# Reading a minibinder's interface with a DUF4268 protein

The binder covers a mostly helical patch of a DUF4268 domain-containing protein from Bacteroidota, where exposed hydrophobic side chains lie among acidic ones.

Target sequence: MYGKAEAAQLRQAFWTTFGQYMAPVPSAEGETINWINYRTGLKHVQLRMRTEGRRATIGLELVHPDADIRALHFEQLQALSNMLPPVPGQSWDWQPDAEENGQPMSRVQQQLDGVSPLNREDWPALISFFKPRLLALDEFWSQARYPLEDLM

Starting binder, 68 residues: MTEAERRANATPGERQARFGLKYVAIMRKKGWNDPDSRRIIRNYFLRGAALAEGPDRERYLELAEEVA

The two are predicted to dock like this:
Amino acid sequence: MYGKAEAAQLRQAFWTTFGQYMAPVPSAEGETINWINYRTGLKHVQLRMRTEGRRATIGLELVHPDADIRALHFEQLQALSNMLPPVPGQSWDWQPDAEENGQPMSRVQQQLDGVSPLNREDWPALISFFKPRLLALDEFWSQARYPLEDLM
Amino acid sequence: MTEAERRANATPGERQARFGLKYVAIMRKKGWNDPDSRRIIRNYFLRGAALAEGPDRERYLELAEEVA
């Protein structure tokens, strides 16, 4: 239904809307932050919200290029899993071996199927999926970063 | 006791030291000897020592010095 330019504009409109929705929400540390361009402070750790096809995902991703170091990073992160707040209705999926667009990674994530930012009727579901999980990951990272930052 | 059971019963200090030993094994496997890897490994052992007592603390401090 949409051409490439129209689809790109609609995706951008979703992220702009979500960013505006999140803008007044403080981080777990009480800071005003850019939720759309979340910065973990560690080179090989990233927080990503993704949409592709009719799927949305959110997770903390470990992207060290060396597979052995990445496996060690994953074990370290998983040892702190009790700090990760639960979100009702779904468990966090801890994936030691994953891949995104050819990039190998480890990650902890949640997924929502059957939604697309190209469908405006799905936007409430997308926002309801992303917001509480983003806050849970931020709360997790606000505590987990300190024991990890000298070790990663 | 199995290895899985030992890992489940590990003290916080022992868990940190084990990460240090895993990093040492990776360093040796890859042939790395860079200062950043040595610093990270030392930090694991020092943190293990801070969380341990008695002979385990002394062992972790020795490991930290060996990697320096």

All structures and binding effects here are computed rather than measured, and may be mistaken.

The binder's first helix and following loop face the target between D66 and Q76. Its second helix meets target Q76, P147, D150 and L151. Substitutions are always in the binder, and each round is compared with the reference, the best design so far.

## Round 1

Q: Should we worry about binding with I26→L + Y44→Q?

A: Yes, it is predicted to worsen. I26 rests against target D68 and I69, while Y44 touches target L151 and hydrogen-bonds to Q76. The variant cannot be placed reliably, so its contacts are unknown.

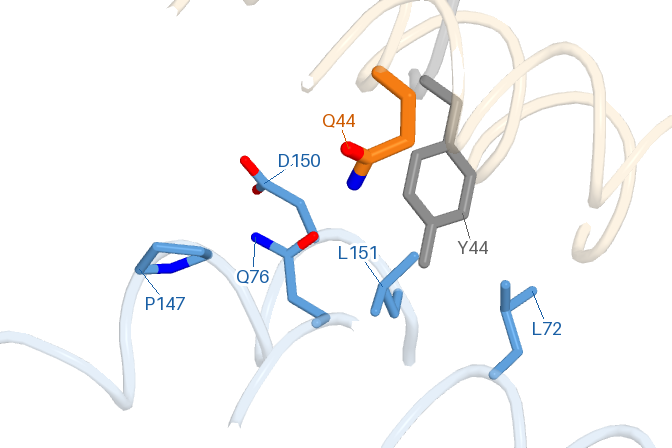
Y44→Q near target L72, Q76 and L151, with the old side chain gray, the new one orange and target residues blue. These views use one predicted model apiece and draw its polar contacts as dashes; only those that persist from model to model count as bonds in the text.

## Round 2

Q: Any binding benefit from R15→Q + Q16→M?

A: Yes, a predicted benefit, and this becomes the reference. Before and after, first-helix position 15 has no lasting target contact and position 16 only grazes target L151, leaving the gain unexplained.

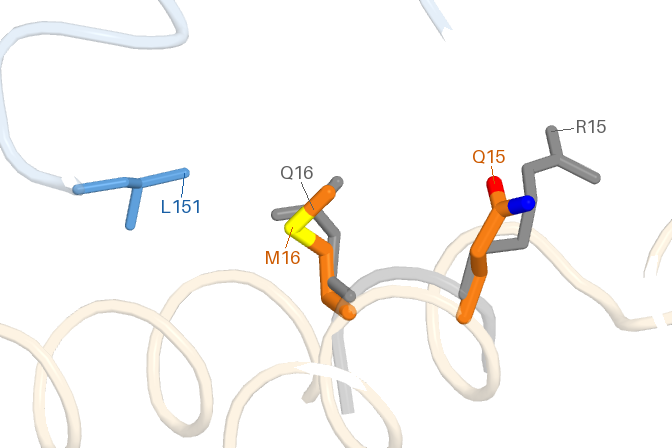
R15→Q + Q16→M with target L151.

## Round 3

Q: If we introduce I40→M, should the binder improve?

A: No, expect no meaningful change. On the second helix, methionine keeps isoleucine's contact with target L151 and also reaches M152, without evident advantage. The reference keeps I40.

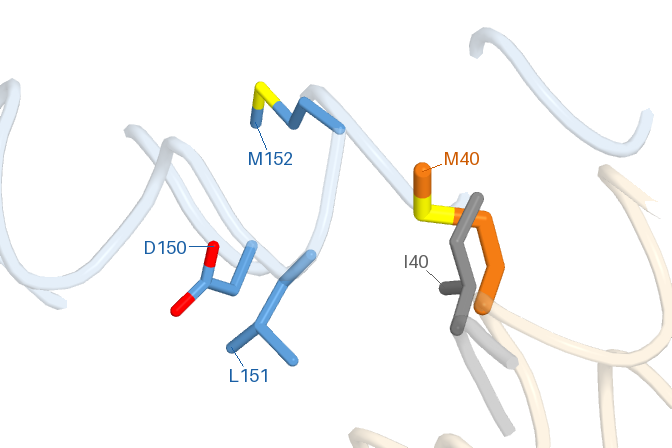
I40→M with target D150, L151 and M152.

## Round 4

Q: Is Y23→L + V24→L + I26→H an improvement or a regression?

A: A large predicted regression, with no dependable bound structure. Y23 covers target I69 and L72, I26 also meets I69, and V24 makes no stable contact. Disturbed hydrophobic packing is a plausible cause.

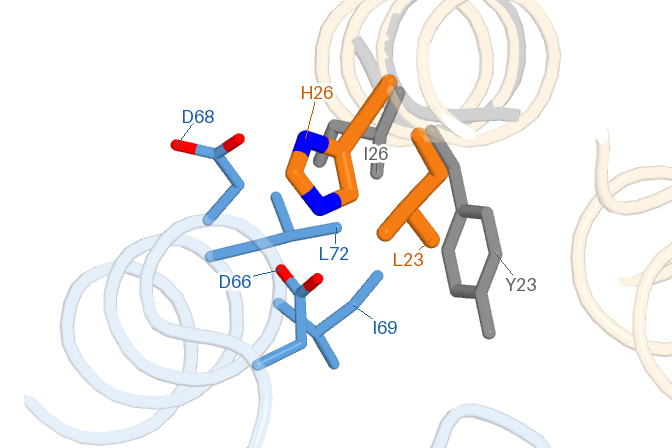
Y23→L + I26→H overlaid on the reference pose, with target D66, D68, I69 and L72.

## Round 5

Q: Does I26→K + K29→R + Y44→L make the binder stick better?

A: No, predicted binding is far worse, and the pose is uncertain. Arginine could preserve K29's salt bridge to target D68, but lysine brings charge toward the target's nonpolar I69, and leucine cannot reproduce Y44's hydrogen bond.

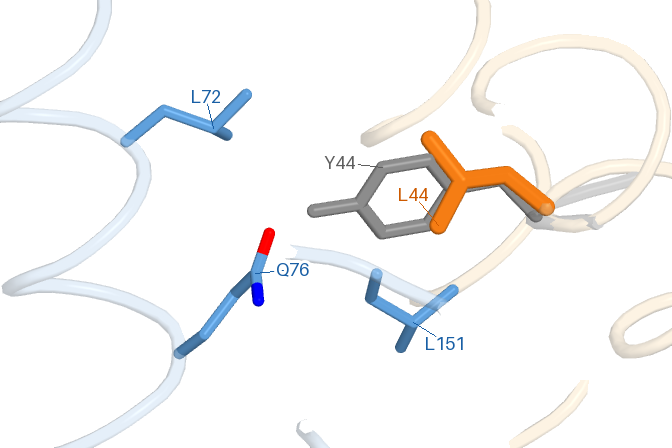
Y44→L overlaid on the reference pose, with target L72, Q76 and L151.

## Round 6

Q: Is F19→Y + I26→L + N43→S cause for concern?

A: Yes, binding is predicted to weaken. First-helix Y19 retains phenylalanine's contacts with target L72, E75 and Q76. However, L26 loses target I69, and second-helix S43 loses the hydrogen bond to the target's D150 backbone. Either loss could matter.

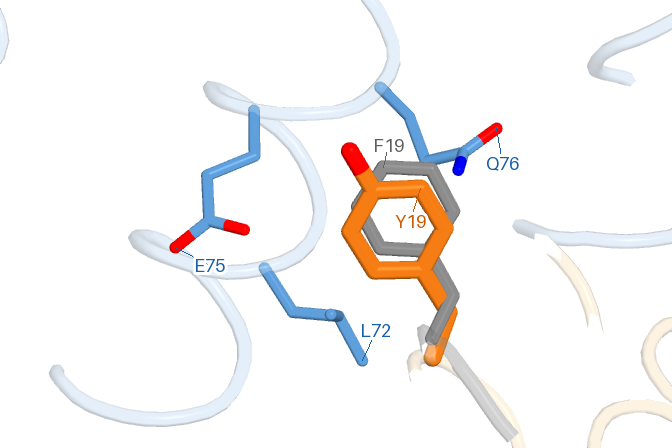
F19→Y with target L72, E75 and Q76.

## Round 7

Q: Does binding gain anything from K22→E + W32→L + Y44→I?

A: No, the set is a predicted liability. K22's salt bridge to target E75 becomes a meeting of like charges. L32 loses target D66 and only brushes I69, while I44 keeps target L151 but loses Q76. Binder K29's salt bridge also disappears.

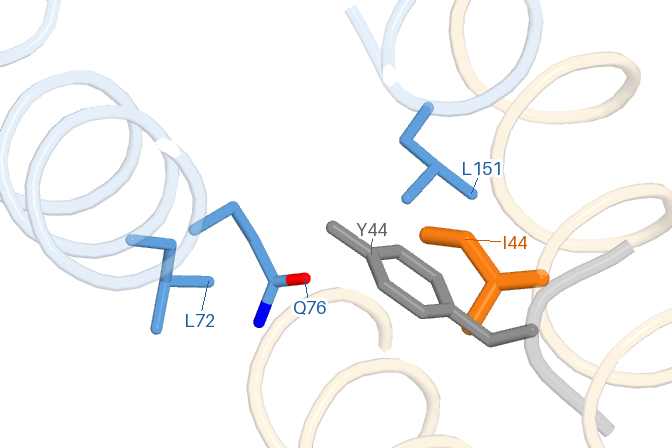
Y44→I with target L72, Q76 and L151.

## Round 8

Q: Should we expect improvement from W32→V?

A: No, expect a decline. The loop tryptophan lies against target D66 and I69, whereas valine holds neither. This lone substitution suggests that the large ring's reach matters.

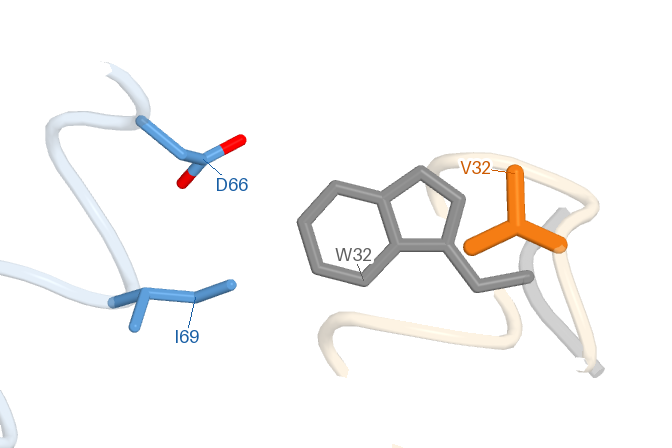
W32→V with target D66 and I69.

## Round 9

Q: Is F19→S + W32→H a step forward or back?

A: A predicted step back. Serine trades ring packing for hydrogen bonds to target E75 and Q76, and histidine loses the loop's contacts. Binder Y23, K29 and Y44 lose interactions too. The new bonds apparently cannot compensate.

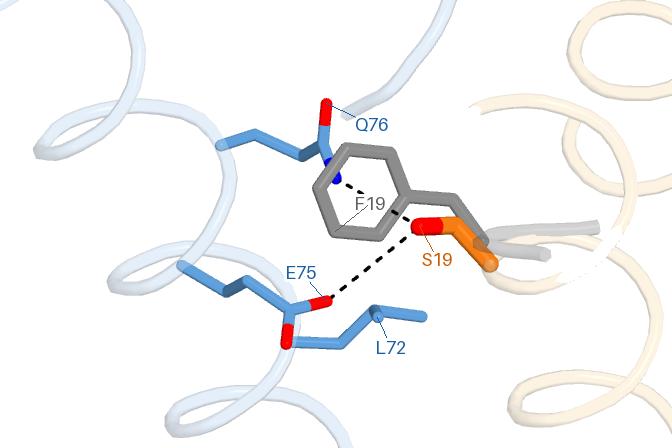
F19→S with target L72, E75 and Q76.

## Round 10

Q: Would A17→V + F19→R + I26→Y tighten binding?

A: No, modelled binding is much worse, and no trustworthy pose emerges. A17 has no regular target partner, but F19 and I26 cover target L72 and I69, respectively. Added charge and bulk may fit those nonpolar spots poorly.

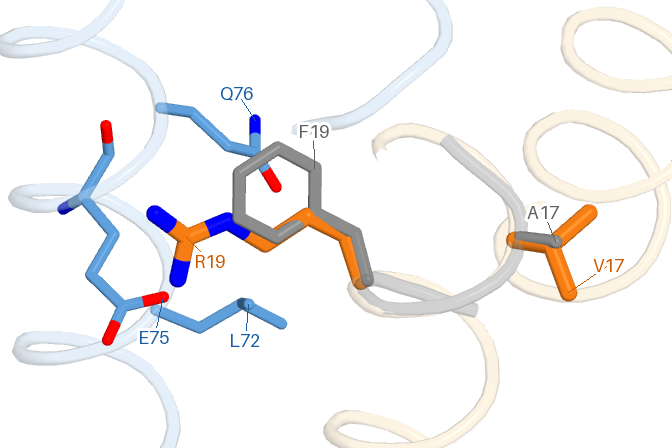
A17→V + F19→R overlaid on the reference pose, with target L72, E75 and Q76.

## Round 11

Q: Need we worry about F19→A + R47→L?

A: Yes, weaker binding is predicted. Alanine only skims the surface that F19 covers. On the second helix, leucine gives up R47's packing and backbone hydrogen bond at target P147. Binder Y44 also loses its hydrogen bond.

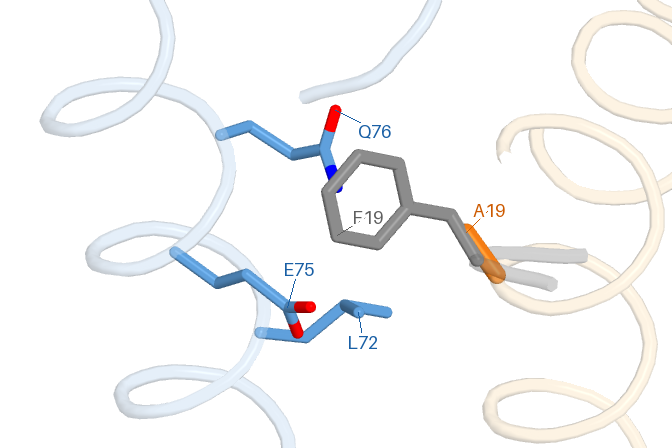
F19→A with target L72, E75 and Q76.

## Round 12

Q: Is there a binding advantage to N43→W?

A: None, it is a predicted drawback. Tryptophan still hydrogen-bonds to target D150 and adds packing on P147, D150 and L151, but binder R47 loses its bond to the P147 backbone. The bulky ring may crowd its neighbour.

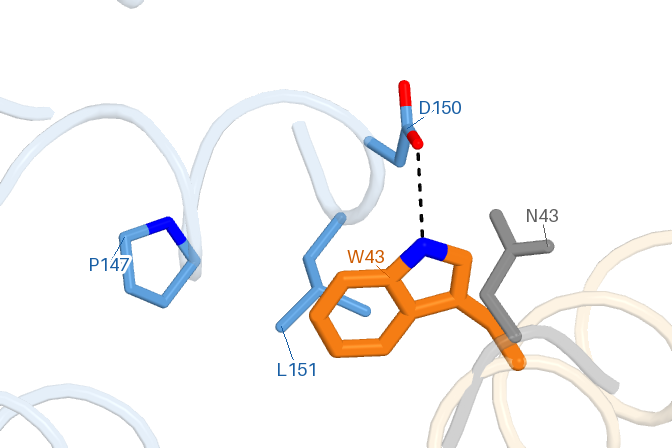
N43→W with target P147, D150 and L151.

## Round 13

Q: With Y23→W + I40→F + R47→S, should we expect a better binder?

A: No, expect a steep decline, with no reliable placement. Larger side chains may fit poorly where Y23 meets target I69 and L72 and where I40 meets target L151. Serine also lacks arginine's reach.

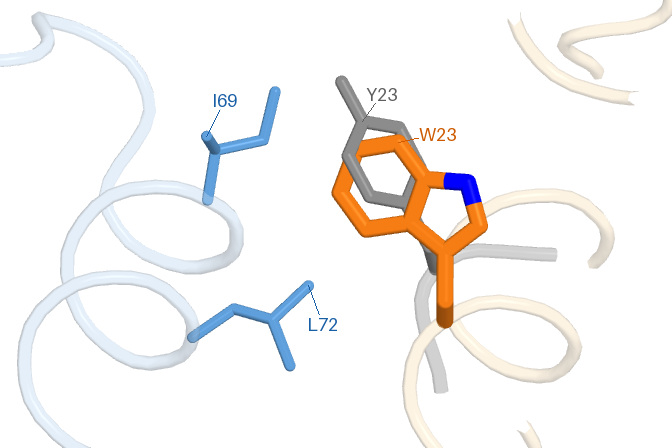
Y23→W with target I69 and L72.

## Round 14

Q: Does I41→A improve on the reference or fall behind it?

A: It is a large predicted improvement and becomes the reference. Neither side chain at this second-helix position steadily contacts the target, but binder R47 gains a hydrogen bond to the target's Y146 backbone. Small, helix-favoring alanine may help the helix settle into place.

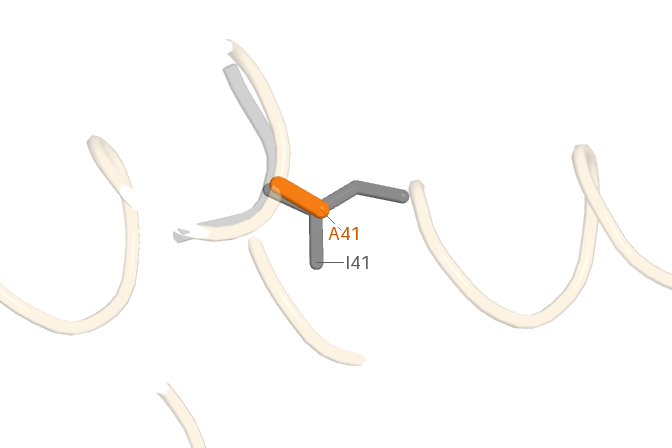
I41→A, with no target residue close enough to draw.

## Round 15

Q: Does W32→R help the binder hold on?

A: No, predicted binding is worse. Despite the acidic surroundings, arginine finds no lasting partner to replace tryptophan's contacts with target D66 and I69. Binder R47 also loses its bond to target Y146.

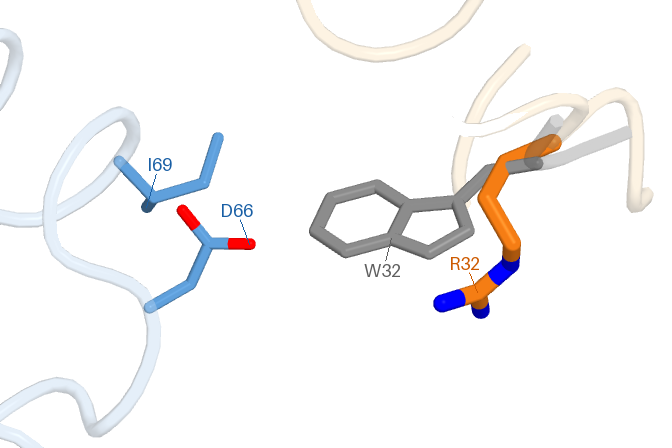
W32→R with target D66 and I69.

## Round 16

Q: Should P12→A + M16→Q + F19→Y worry us?

A: No, binding is predicted to strengthen, and this becomes the reference. Position 12 stays off the target, Q16 touches target L151 more lightly than M16 now does, and Y19 preserves the ring contacts. Binder N43 gains packing against target D150. Alanine may steady the first helix, but no substitution can be credited alone.

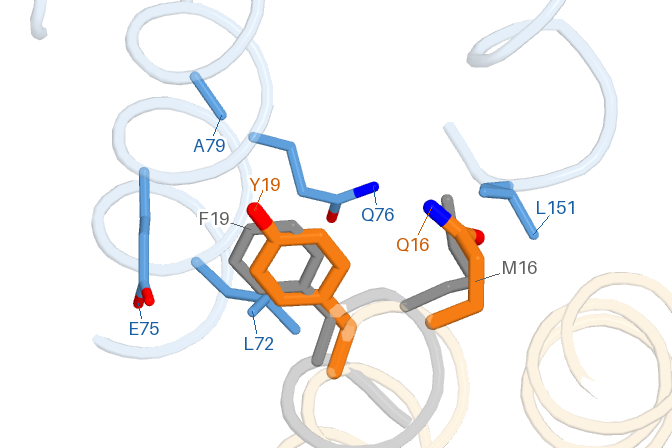
M16→Q + F19→Y with target L72, E75, Q76, A79 and L151.

## Round 17

Q: Any gain in binding from Y44→F + R47→D?

A: None, the pair is predicted to hurt. Phenylalanine keeps the packing but lacks the hydroxyl that bonds to target Q76. Aspartate forfeits R47's backbone hydrogen bonds and the salt bridge it now makes to target D150, which may repel the new negative charge.

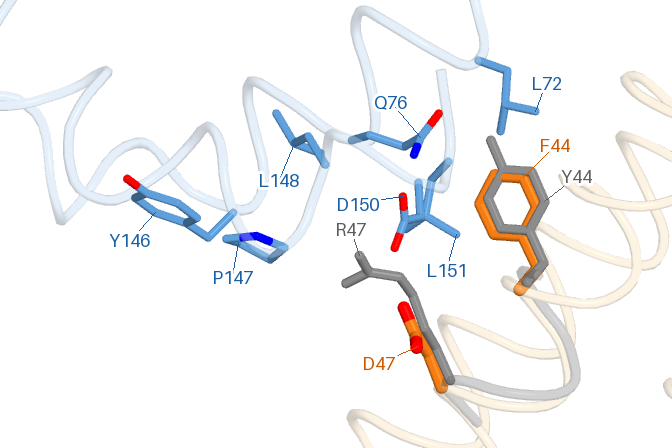
Y44→F + R47→D with target Q76, Y146, P147, D150 and L151.

## Round 18

Q: If we introduce Q16→E + Y19→R + F45→Y, should binding improve?

A: No, expect a large decline. R19 forms a salt bridge to target E75 but leaves Q76, while binder K30 loses target D68 and W32 loses target D66. Position 16 still only grazes target L151, and position 45 makes no stable contact. Losing the ring at 19 may contribute.

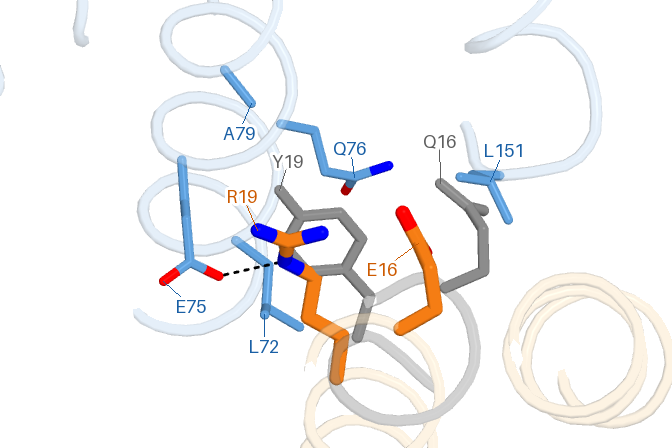
Q16→E + Y19→R with target L72, E75, Q76, A79 and L151.

## The resulting design

The best design comes from round 16 and is predicted to bind far better than the start. It carries P12→A + R15→Q + F19→Y + I41→A, with position 16 back at glutamine.

Final sequence: MTEAERRANATAGEQQARYGLKYVAIMRKKGWNDPDSRRIARNYFLRGAALAEGPDRERYLELAEEVA

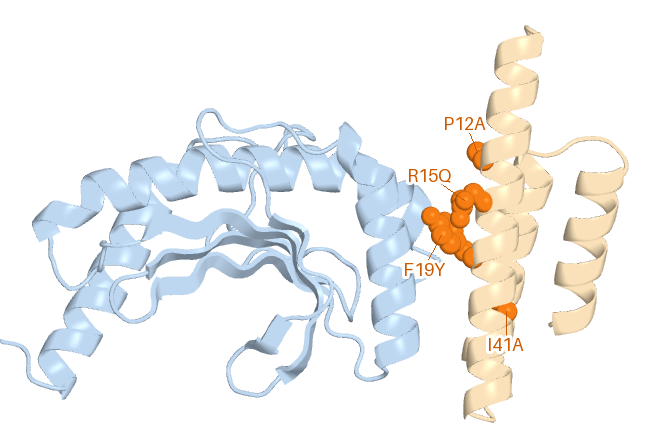
The final complex, with the target pale blue, the binder pale orange and side chains that differ from the start as orange spheres.

## What this target wants

The predictions favor a hydrophobic core bordered by positive charge. An aromatic ring at binder position 19, with Y23 and I26, covers target I69 and L72, and W32 extends that cover from the loop. Binder K22 pairs with target E75, K29 with target D68, and K30 with target D66 and D68.

On the second helix, the models accept isoleucine or methionine at 40 against target L151. They favor tyrosine at 44 to bond with target Q76, compact asparagine at 43 for the target's D150 backbone, and arginine at 47 for target Y146, P147 and D150. Alanine is strongly preferred to isoleucine at 41, despite making no steady contact.

Single substitutions argue against valine or arginine at 32 and tryptophan at 43. Combined ones suggest, less directly, avoiding ring loss at 19, acidic residues at 22 or 47, and replacement of Y23, I26 or Y44.